The target was the sulfur carrier subunit of molybdopterin synthase from Actinomycetes, a small protein of molybdenum cofactor biosynthesis. Its site was a hydrophobic face of the beta sheet, bordered by charged side chains and continuing into a C-terminal tail that carries a phenylalanine.

Target sequence: MADGTTTTTGTRTVLVRYFAAAAEAAGVEEEHLAATATLGELRDELVARYGAAMARVVANGSFLVDGVVRRDPATPIGAQVDVLPPFAGG

Starting minibinder, 91 residues: SRRERLRREQERPLAALRGFKRRARREGDEEAAELLEELERLFRDVPELDERYVRMMQYHVDEIREAMREGRAIRRSALRDAIRAIRQLIR

All structures and binding effects described here were computed, and none was measured.

The starting binder met the site with helices 3 and 4. Its Met56, Ala85, Gln88 and Leu89 gathered around target Phe19 on the sheet, while its His60, Glu63, Ile64 and Ala78 surrounded target Phe87 in the tail. At the rim, binder Arg52, Arg84 and Arg91 formed salt bridges with target Asp82, Glu24 and Glu29, respectively. Each mutant was made from the running best, initially this design.

The first mutant, R55Y with M56R and Q88W, lost predicted binding strength against the running best. Binder Arg55 had rested on target Gly67, Met56 had covered target Phe19 and Leu84, and Gln88 had hydrogen-bonded to the target backbone at Tyr18 and Ala20. The mutant could not be placed reliably, but putting a charge on the hydrophobic patch and removing the bonding amide were both plausible costs.

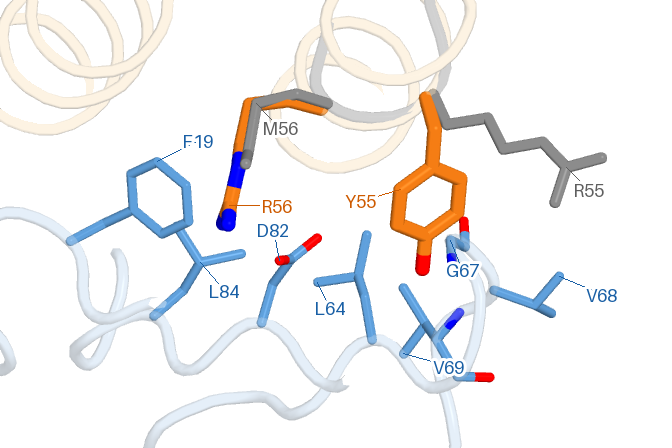
R55Y and M56R laid onto the earlier pose near target Phe19, Gly67 and Leu84, with old side chains in gray, new ones in orange and target residues in blue. The close-ups each come from a single predicted structure, whose polar contacts are dashed; the text follows the consensus of the predictions, so the two can differ.

With E63I and R91K, the binder was predicted to hold the target more loosely. Its Glu63 had lain against target Phe87, and its Arg91 had paired with target Glu29. Lysine keeps the charge with less reach, which may have mattered, though no dependable pose showed what either new side chain did.

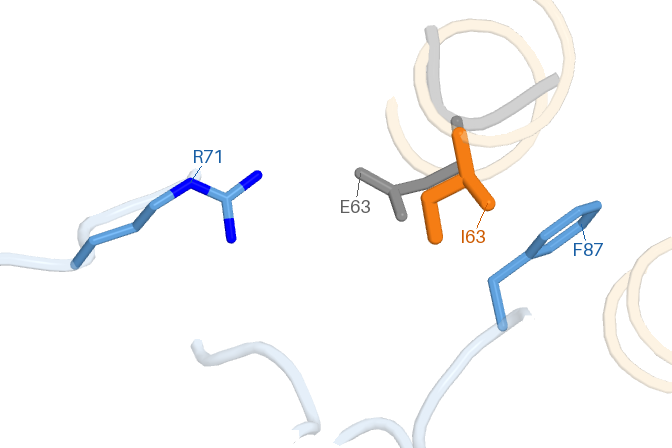
E63I overlaid on the earlier pose, beside target Arg71 and Phe87.

Predicted affinity for Q88S with L89V declined from the running best. Both original side chains had touched target Phe19, and the mutant's placement was uncertain. Shortening them together probably left that ring less covered and put the target backbone beyond the reach of binder position 88.

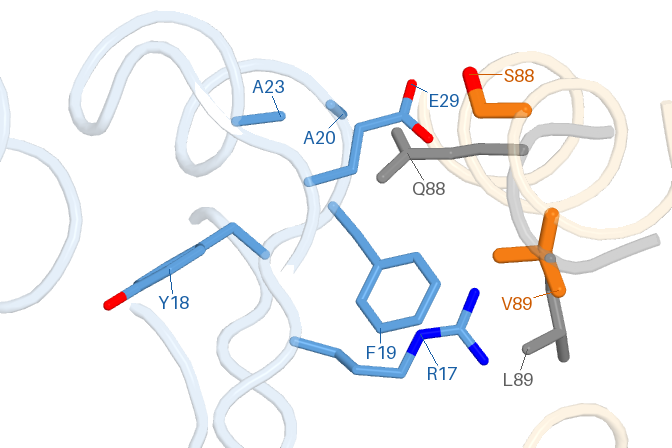
Q88S and L89V on the earlier pose, with target Tyr18, Phe19 and Ala20.

Together, R52K, M56E and E63D pushed predicted binding downward. They altered the binder's bridge to target Asp82 and its packing on target Phe19, Leu84 and Phe87, and no clear binding mode emerged. A glutamate at binder position 56, among hydrophobic residues and near target Asp82, looked unfavorable, but its effect was not isolated.

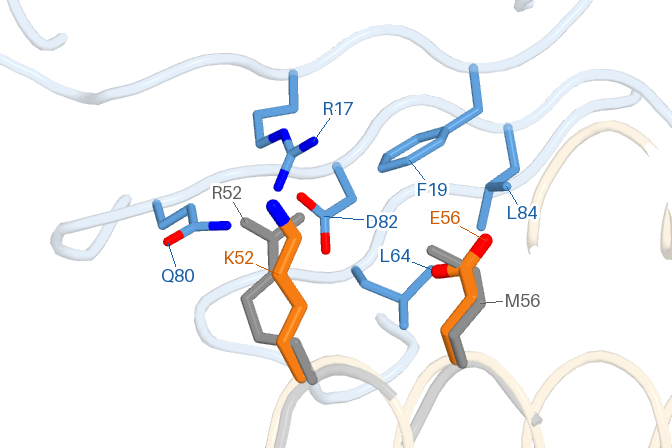
R52K and M56E superimposed on the earlier pose, near target Arg17, Phe19 and Asp82.

The modelled interaction of the R75E and R91H mutant was weaker than that of the running best. Binder Arg75 had only grazed target Gly89, whereas Arg91 had a salt bridge to target Glu29 that a shorter, mostly neutral histidine would struggle to keep. The new geometry was too uncertain to confirm this.

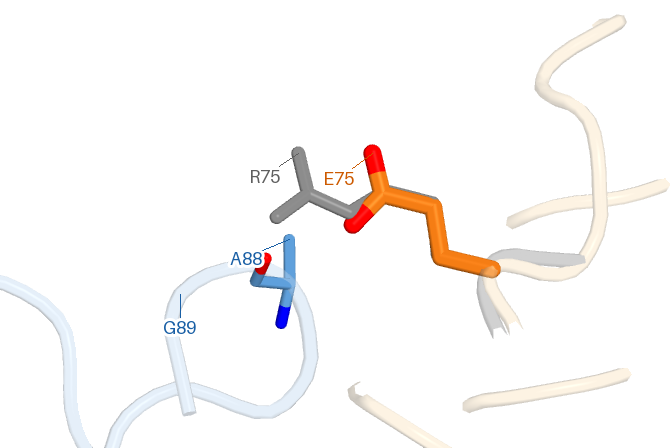
R75E placed on the earlier pose, near target Ala88 and Gly89.

Carrying R75P alone, the binder was expected to bind more loosely. Proline restricts the backbone and might have changed the binder loop before helix 4, but there was no trustworthy pose, and the arginine's faint contact with target Gly89 did not explain the result.

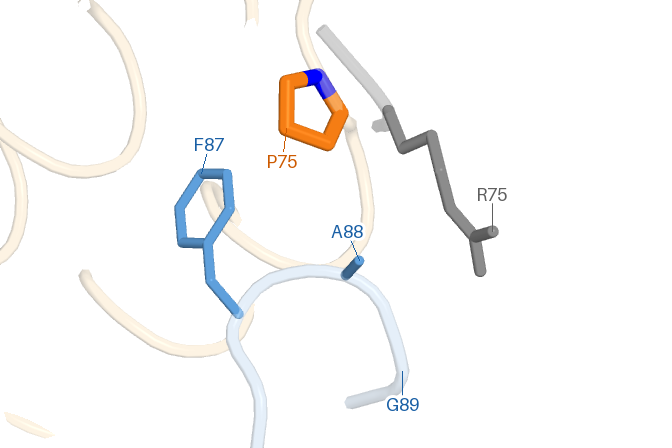
R75P laid onto the earlier pose, alongside target Phe87, Ala88 and Gly89.

For R52E, Y59F and A85L, computed affinity fell below the running best. The complex was poorly defined, and each substitution offered a possible cause. Binder position 52 reversed its charge opposite target Asp82, position 59 lost the hydroxyl that had bonded to target Ser62, and position 85 gained bulk where alanine already touched target Phe19.

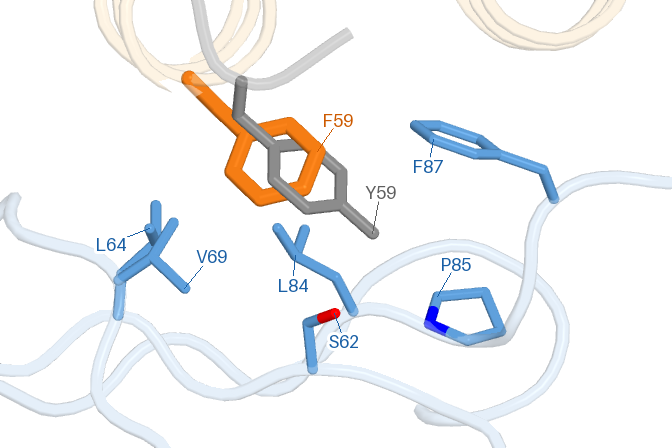
Y59F among target Ser62, Leu64, Val69 and Leu84.

R84M with R91K moved predicted binding down. Binder Arg84 had lain on target Ala20 and bridged to target Glu24. Methionine could plausibly supply the packing but not the charge, while the lysine altered the partner of target Glu29. Neither new residue could be positioned with confidence.

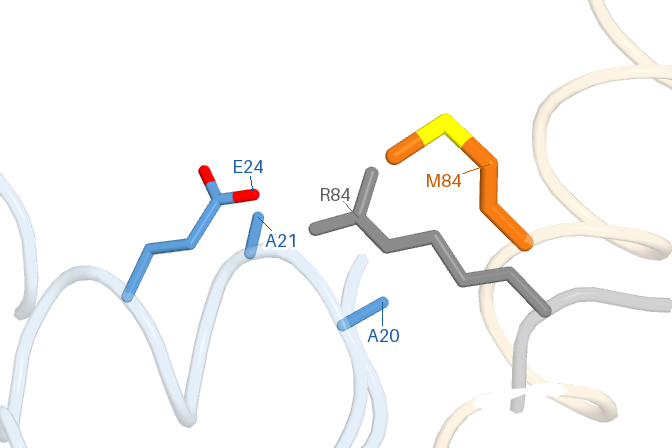
R84M beside target Ala20, Ala21 and Glu24.

The R91Q mutant also lost computed binding strength. It gave no reliable pose, but this single substitution removed the charge facing target Glu29, suggesting that the salt bridge was useful even at the binder's very end.

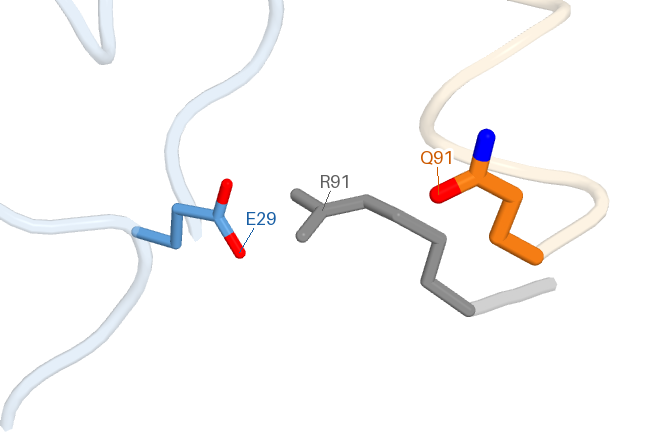
R91Q opposite target Glu29.

With R75P and A78G together, the binder was predicted to bind more tightly, and this mutant became the running best. Its Pro75 sat against target Phe87 and Ala88, while Gly78 only brushed the ring that alanine had packed against. Binder Arg52 gained a hydrogen bond to target Gln80, and binder His60 left target Phe87. Since R75P alone had fared worse, A78G made the difference, perhaps by giving the proline room to settle on the tail. Glycine was never tried by itself at this position.

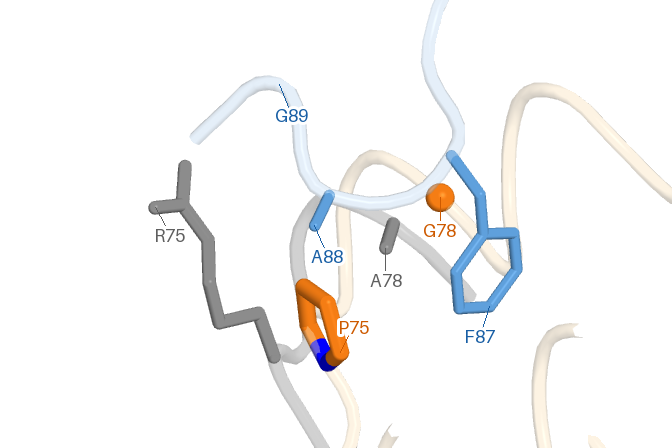
R75P and A78G with target Phe87, Ala88 and Gly89.

Predicted affinity for Y59F with I64K declined from the new running best. Binder Phe59 still touched target Ser62 and Val69, but lacked tyrosine's hydrogen bond to that serine and its packing on target Leu64 and Leu84. Binder Lys64 lay along target Phe87 and Ala88. The pose shifted, and binder Met56 parted from target Phe19 and binder Pro75 from target Phe87, so the cost may have been spread across the interface.

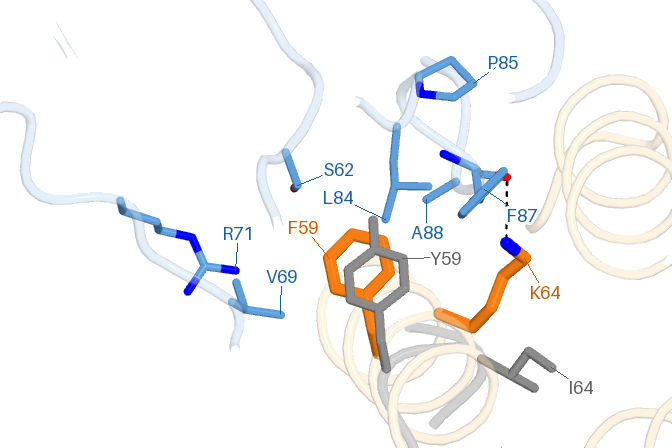
Y59F and I64K near target Ser62, Val69, Phe87 and Ala88.

M56I with S77G sent modelled binding downward. Binder Met56 had spanned target Phe19, Leu64, Asp82 and Leu84, of which the shorter, branched isoleucine reached only Leu64. Binder Gly77 gave up serine's light touch on the target's terminal glycines, and binder Arg52 lost its bond to target Gln80. The reduced coverage of the sheet seemed the likelier cause, although glycine could also have loosened helix 4.

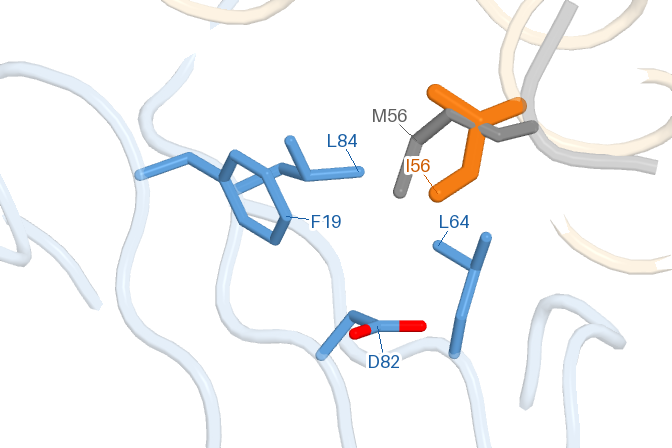
M56I facing target Phe19, Leu64, Asp82 and Leu84.

The predicted interaction weakened with R55S and A85M. Binder Arg55 had leaned on target Gly67, and binder Ala85 on target Phe19, and no convincing arrangement replaced those contacts. As with A85L, a large residue may have crowded a spot suited to alanine, though neither was tested alone.

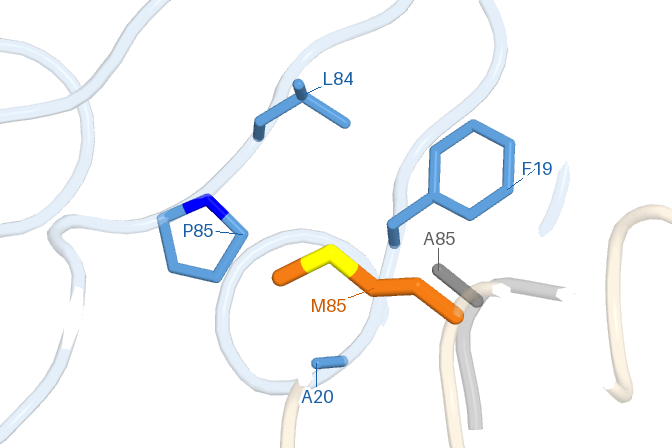
A85M near target Phe19, Ala20, Leu84 and Pro85.

The mutant with H60F, D81E and R84K bound more tightly in the prediction, and all three were carried forward. Binder Phe60 packed against target Pro85, where histidine had merely skimmed target Leu84. Binder Glu81 hydrogen-bonded to the backbone of target Ala21 and touched target Pro85, presumably through its extra reach, despite approaching the like charge of target Glu24. Binder Lys84 preserved arginine's contacts with target Ala20 and Glu24.

Elsewhere, binder Tyr59 switched its hydrogen bond from target Ser62 to the backbone of target Pro85, binder Glu63 paired with target Arg71, and binder Leu79 met target Phe87. No single substitution could be credited.

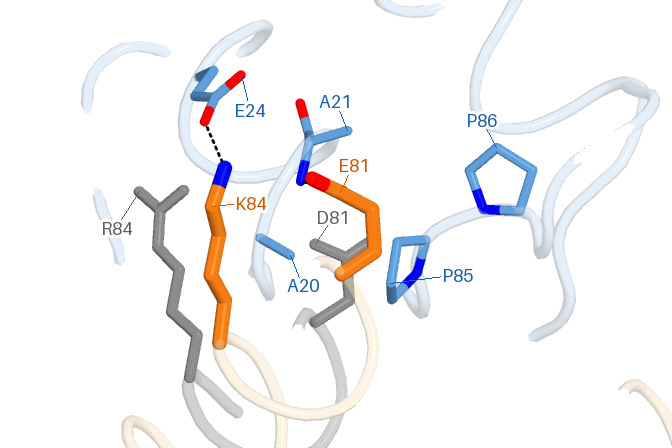
D81E and R84K with target Ala20, Ala21, Glu24 and Pro85.

Computed affinity for F60I improved on the running best, and the substitution was kept. Binder Ile60 packed against target Phe87 instead of Pro85. Binder Tyr59 returned its hydrogen bond to target Ser62 and also reached Phe87, and binder Ala67 met target Ala88, although binder Ile64 and Pro75 left the ring. The smaller hydrophobic side chain apparently let the tail fit better along helix 3.

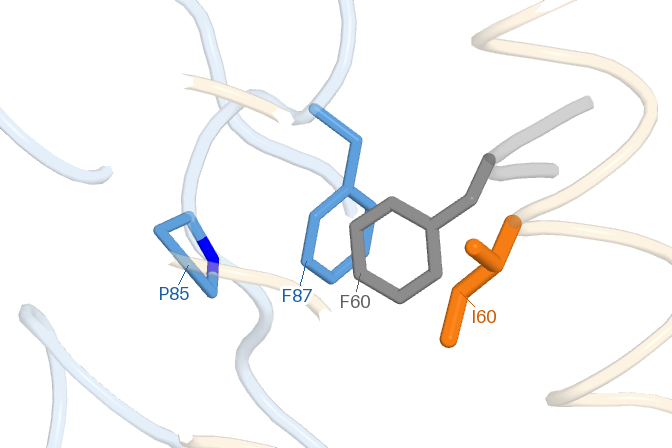
F60I beside target Pro85 and Phe87.

L89I pushed predicted binding upward and joined the running best. Both isomers packed against target Phe19, and the new contact appeared elsewhere, a hydrogen bond from binder Tyr53 to target Arg17. Moving the side chain's branch point may have adjusted how the helices sat on the sheet.

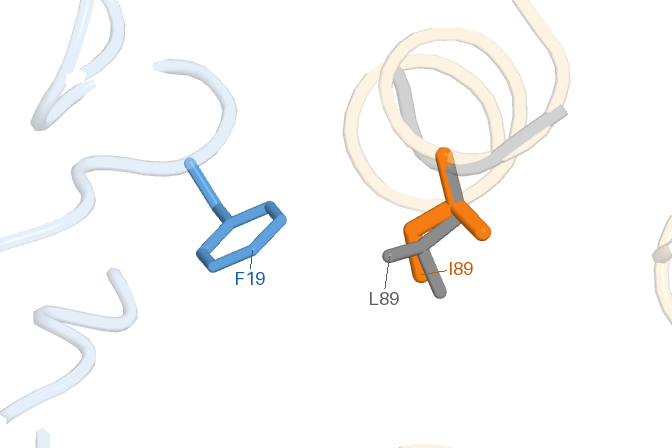
L89I next to target Phe19.

The F20A mutant lost predicted strength against the running best. Binder Phe20, in helix 1, had no steady contact with the target, nor did the alanine, yet binder Ala67 came away from target Ala88. The effect was presumably indirect, perhaps through poorer packing within the binder.

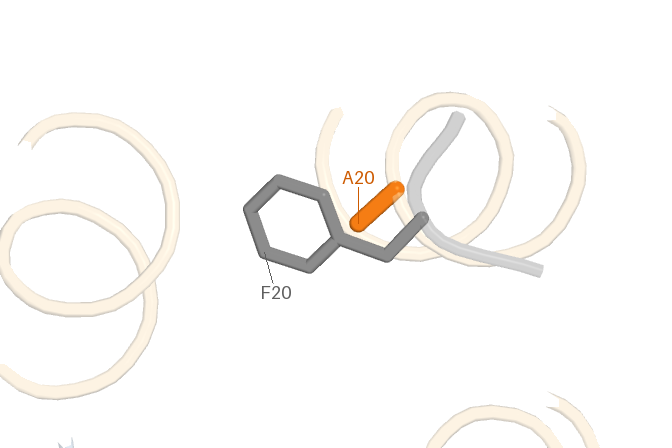
F20A in the binder, with no target residue close enough to draw.

With M56I, I60F and A73R, the binder was modelled as binding more loosely. Its Ile56 kept target Phe19 but lost Leu64 and Leu84, its Phe60 moved from target Phe87 back to Pro85, and its Arg73 found no steady partner. Binder Tyr53 also lost its bond to target Arg17. This reversed a favorable substitution, and isoleucine again covered less of the sheet than methionine, so either could have contributed.

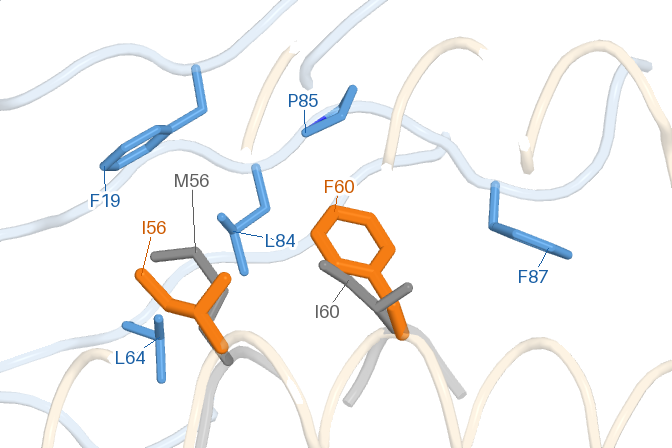
M56I and I60F with target Phe19, Leu64, Leu84, Pro85 and Phe87.

Predicted affinity for E48D showed no real departure from the running best, which retained glutamate. Neither acid at this binder loop position made a lasting contact with the target, consistent with the neutral result.

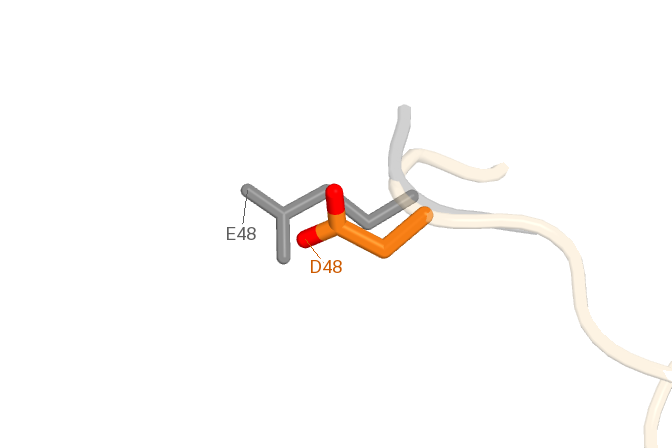
E48D in the binder, with no target residue near enough to show.

The best design overall was the mutant that added L89I, and its predicted binding was far better than that of the start, with a confidently modelled interface. Relative to the start it carried H60I, R75P, A78G, D81E, R84K and L89I.

Final sequence: SRRERLRREQERPLAALRGFKRRARREGDEEAAELLEELERLFRDVPELDERYVRMMQYIVDEIREAMREGRAIPRSGLREAIKAIRQIIR

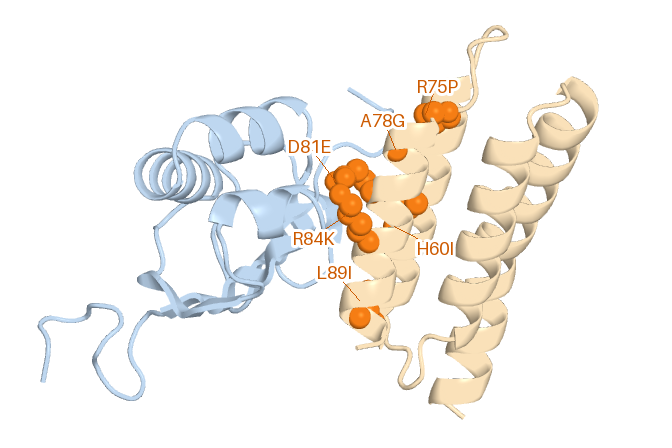
The whole final complex, with the target in pale blue, the binder in pale orange and side chains that differ from the start as orange spheres.

The predictions favored a binder that fitted closely around both phenylalanines of the site. At target Phe19, that meant a long, flexible methionine at binder position 56, a small alanine at 85, isoleucine at 89, and glutamine at 88 to bond with the neighboring backbone. Along target Phe87 and Ala88, it meant isoleucine at binder position 60 and proline at 75, provided that glycine accompanied it at 78. The favored polar contacts joined binder Tyr59 to target Ser62 and Arg71, binder Tyr53 to target Arg17, and binder Glu81 to the backbone of target Ala21, with positive side chains at binder positions 52, 84 and 91 facing target Asp82, Glu24 and Glu29.

The clearest things to avoid in the binder, from single substitutions, were neutralizing Arg91, trimming Phe20 and introducing Pro75 alone. Less certainly, because they came in combinations, the predictions disfavored charged or beta-branched residues at 56, bulk at 85, loss of the Tyr59 hydroxyl and replacement of Gln88.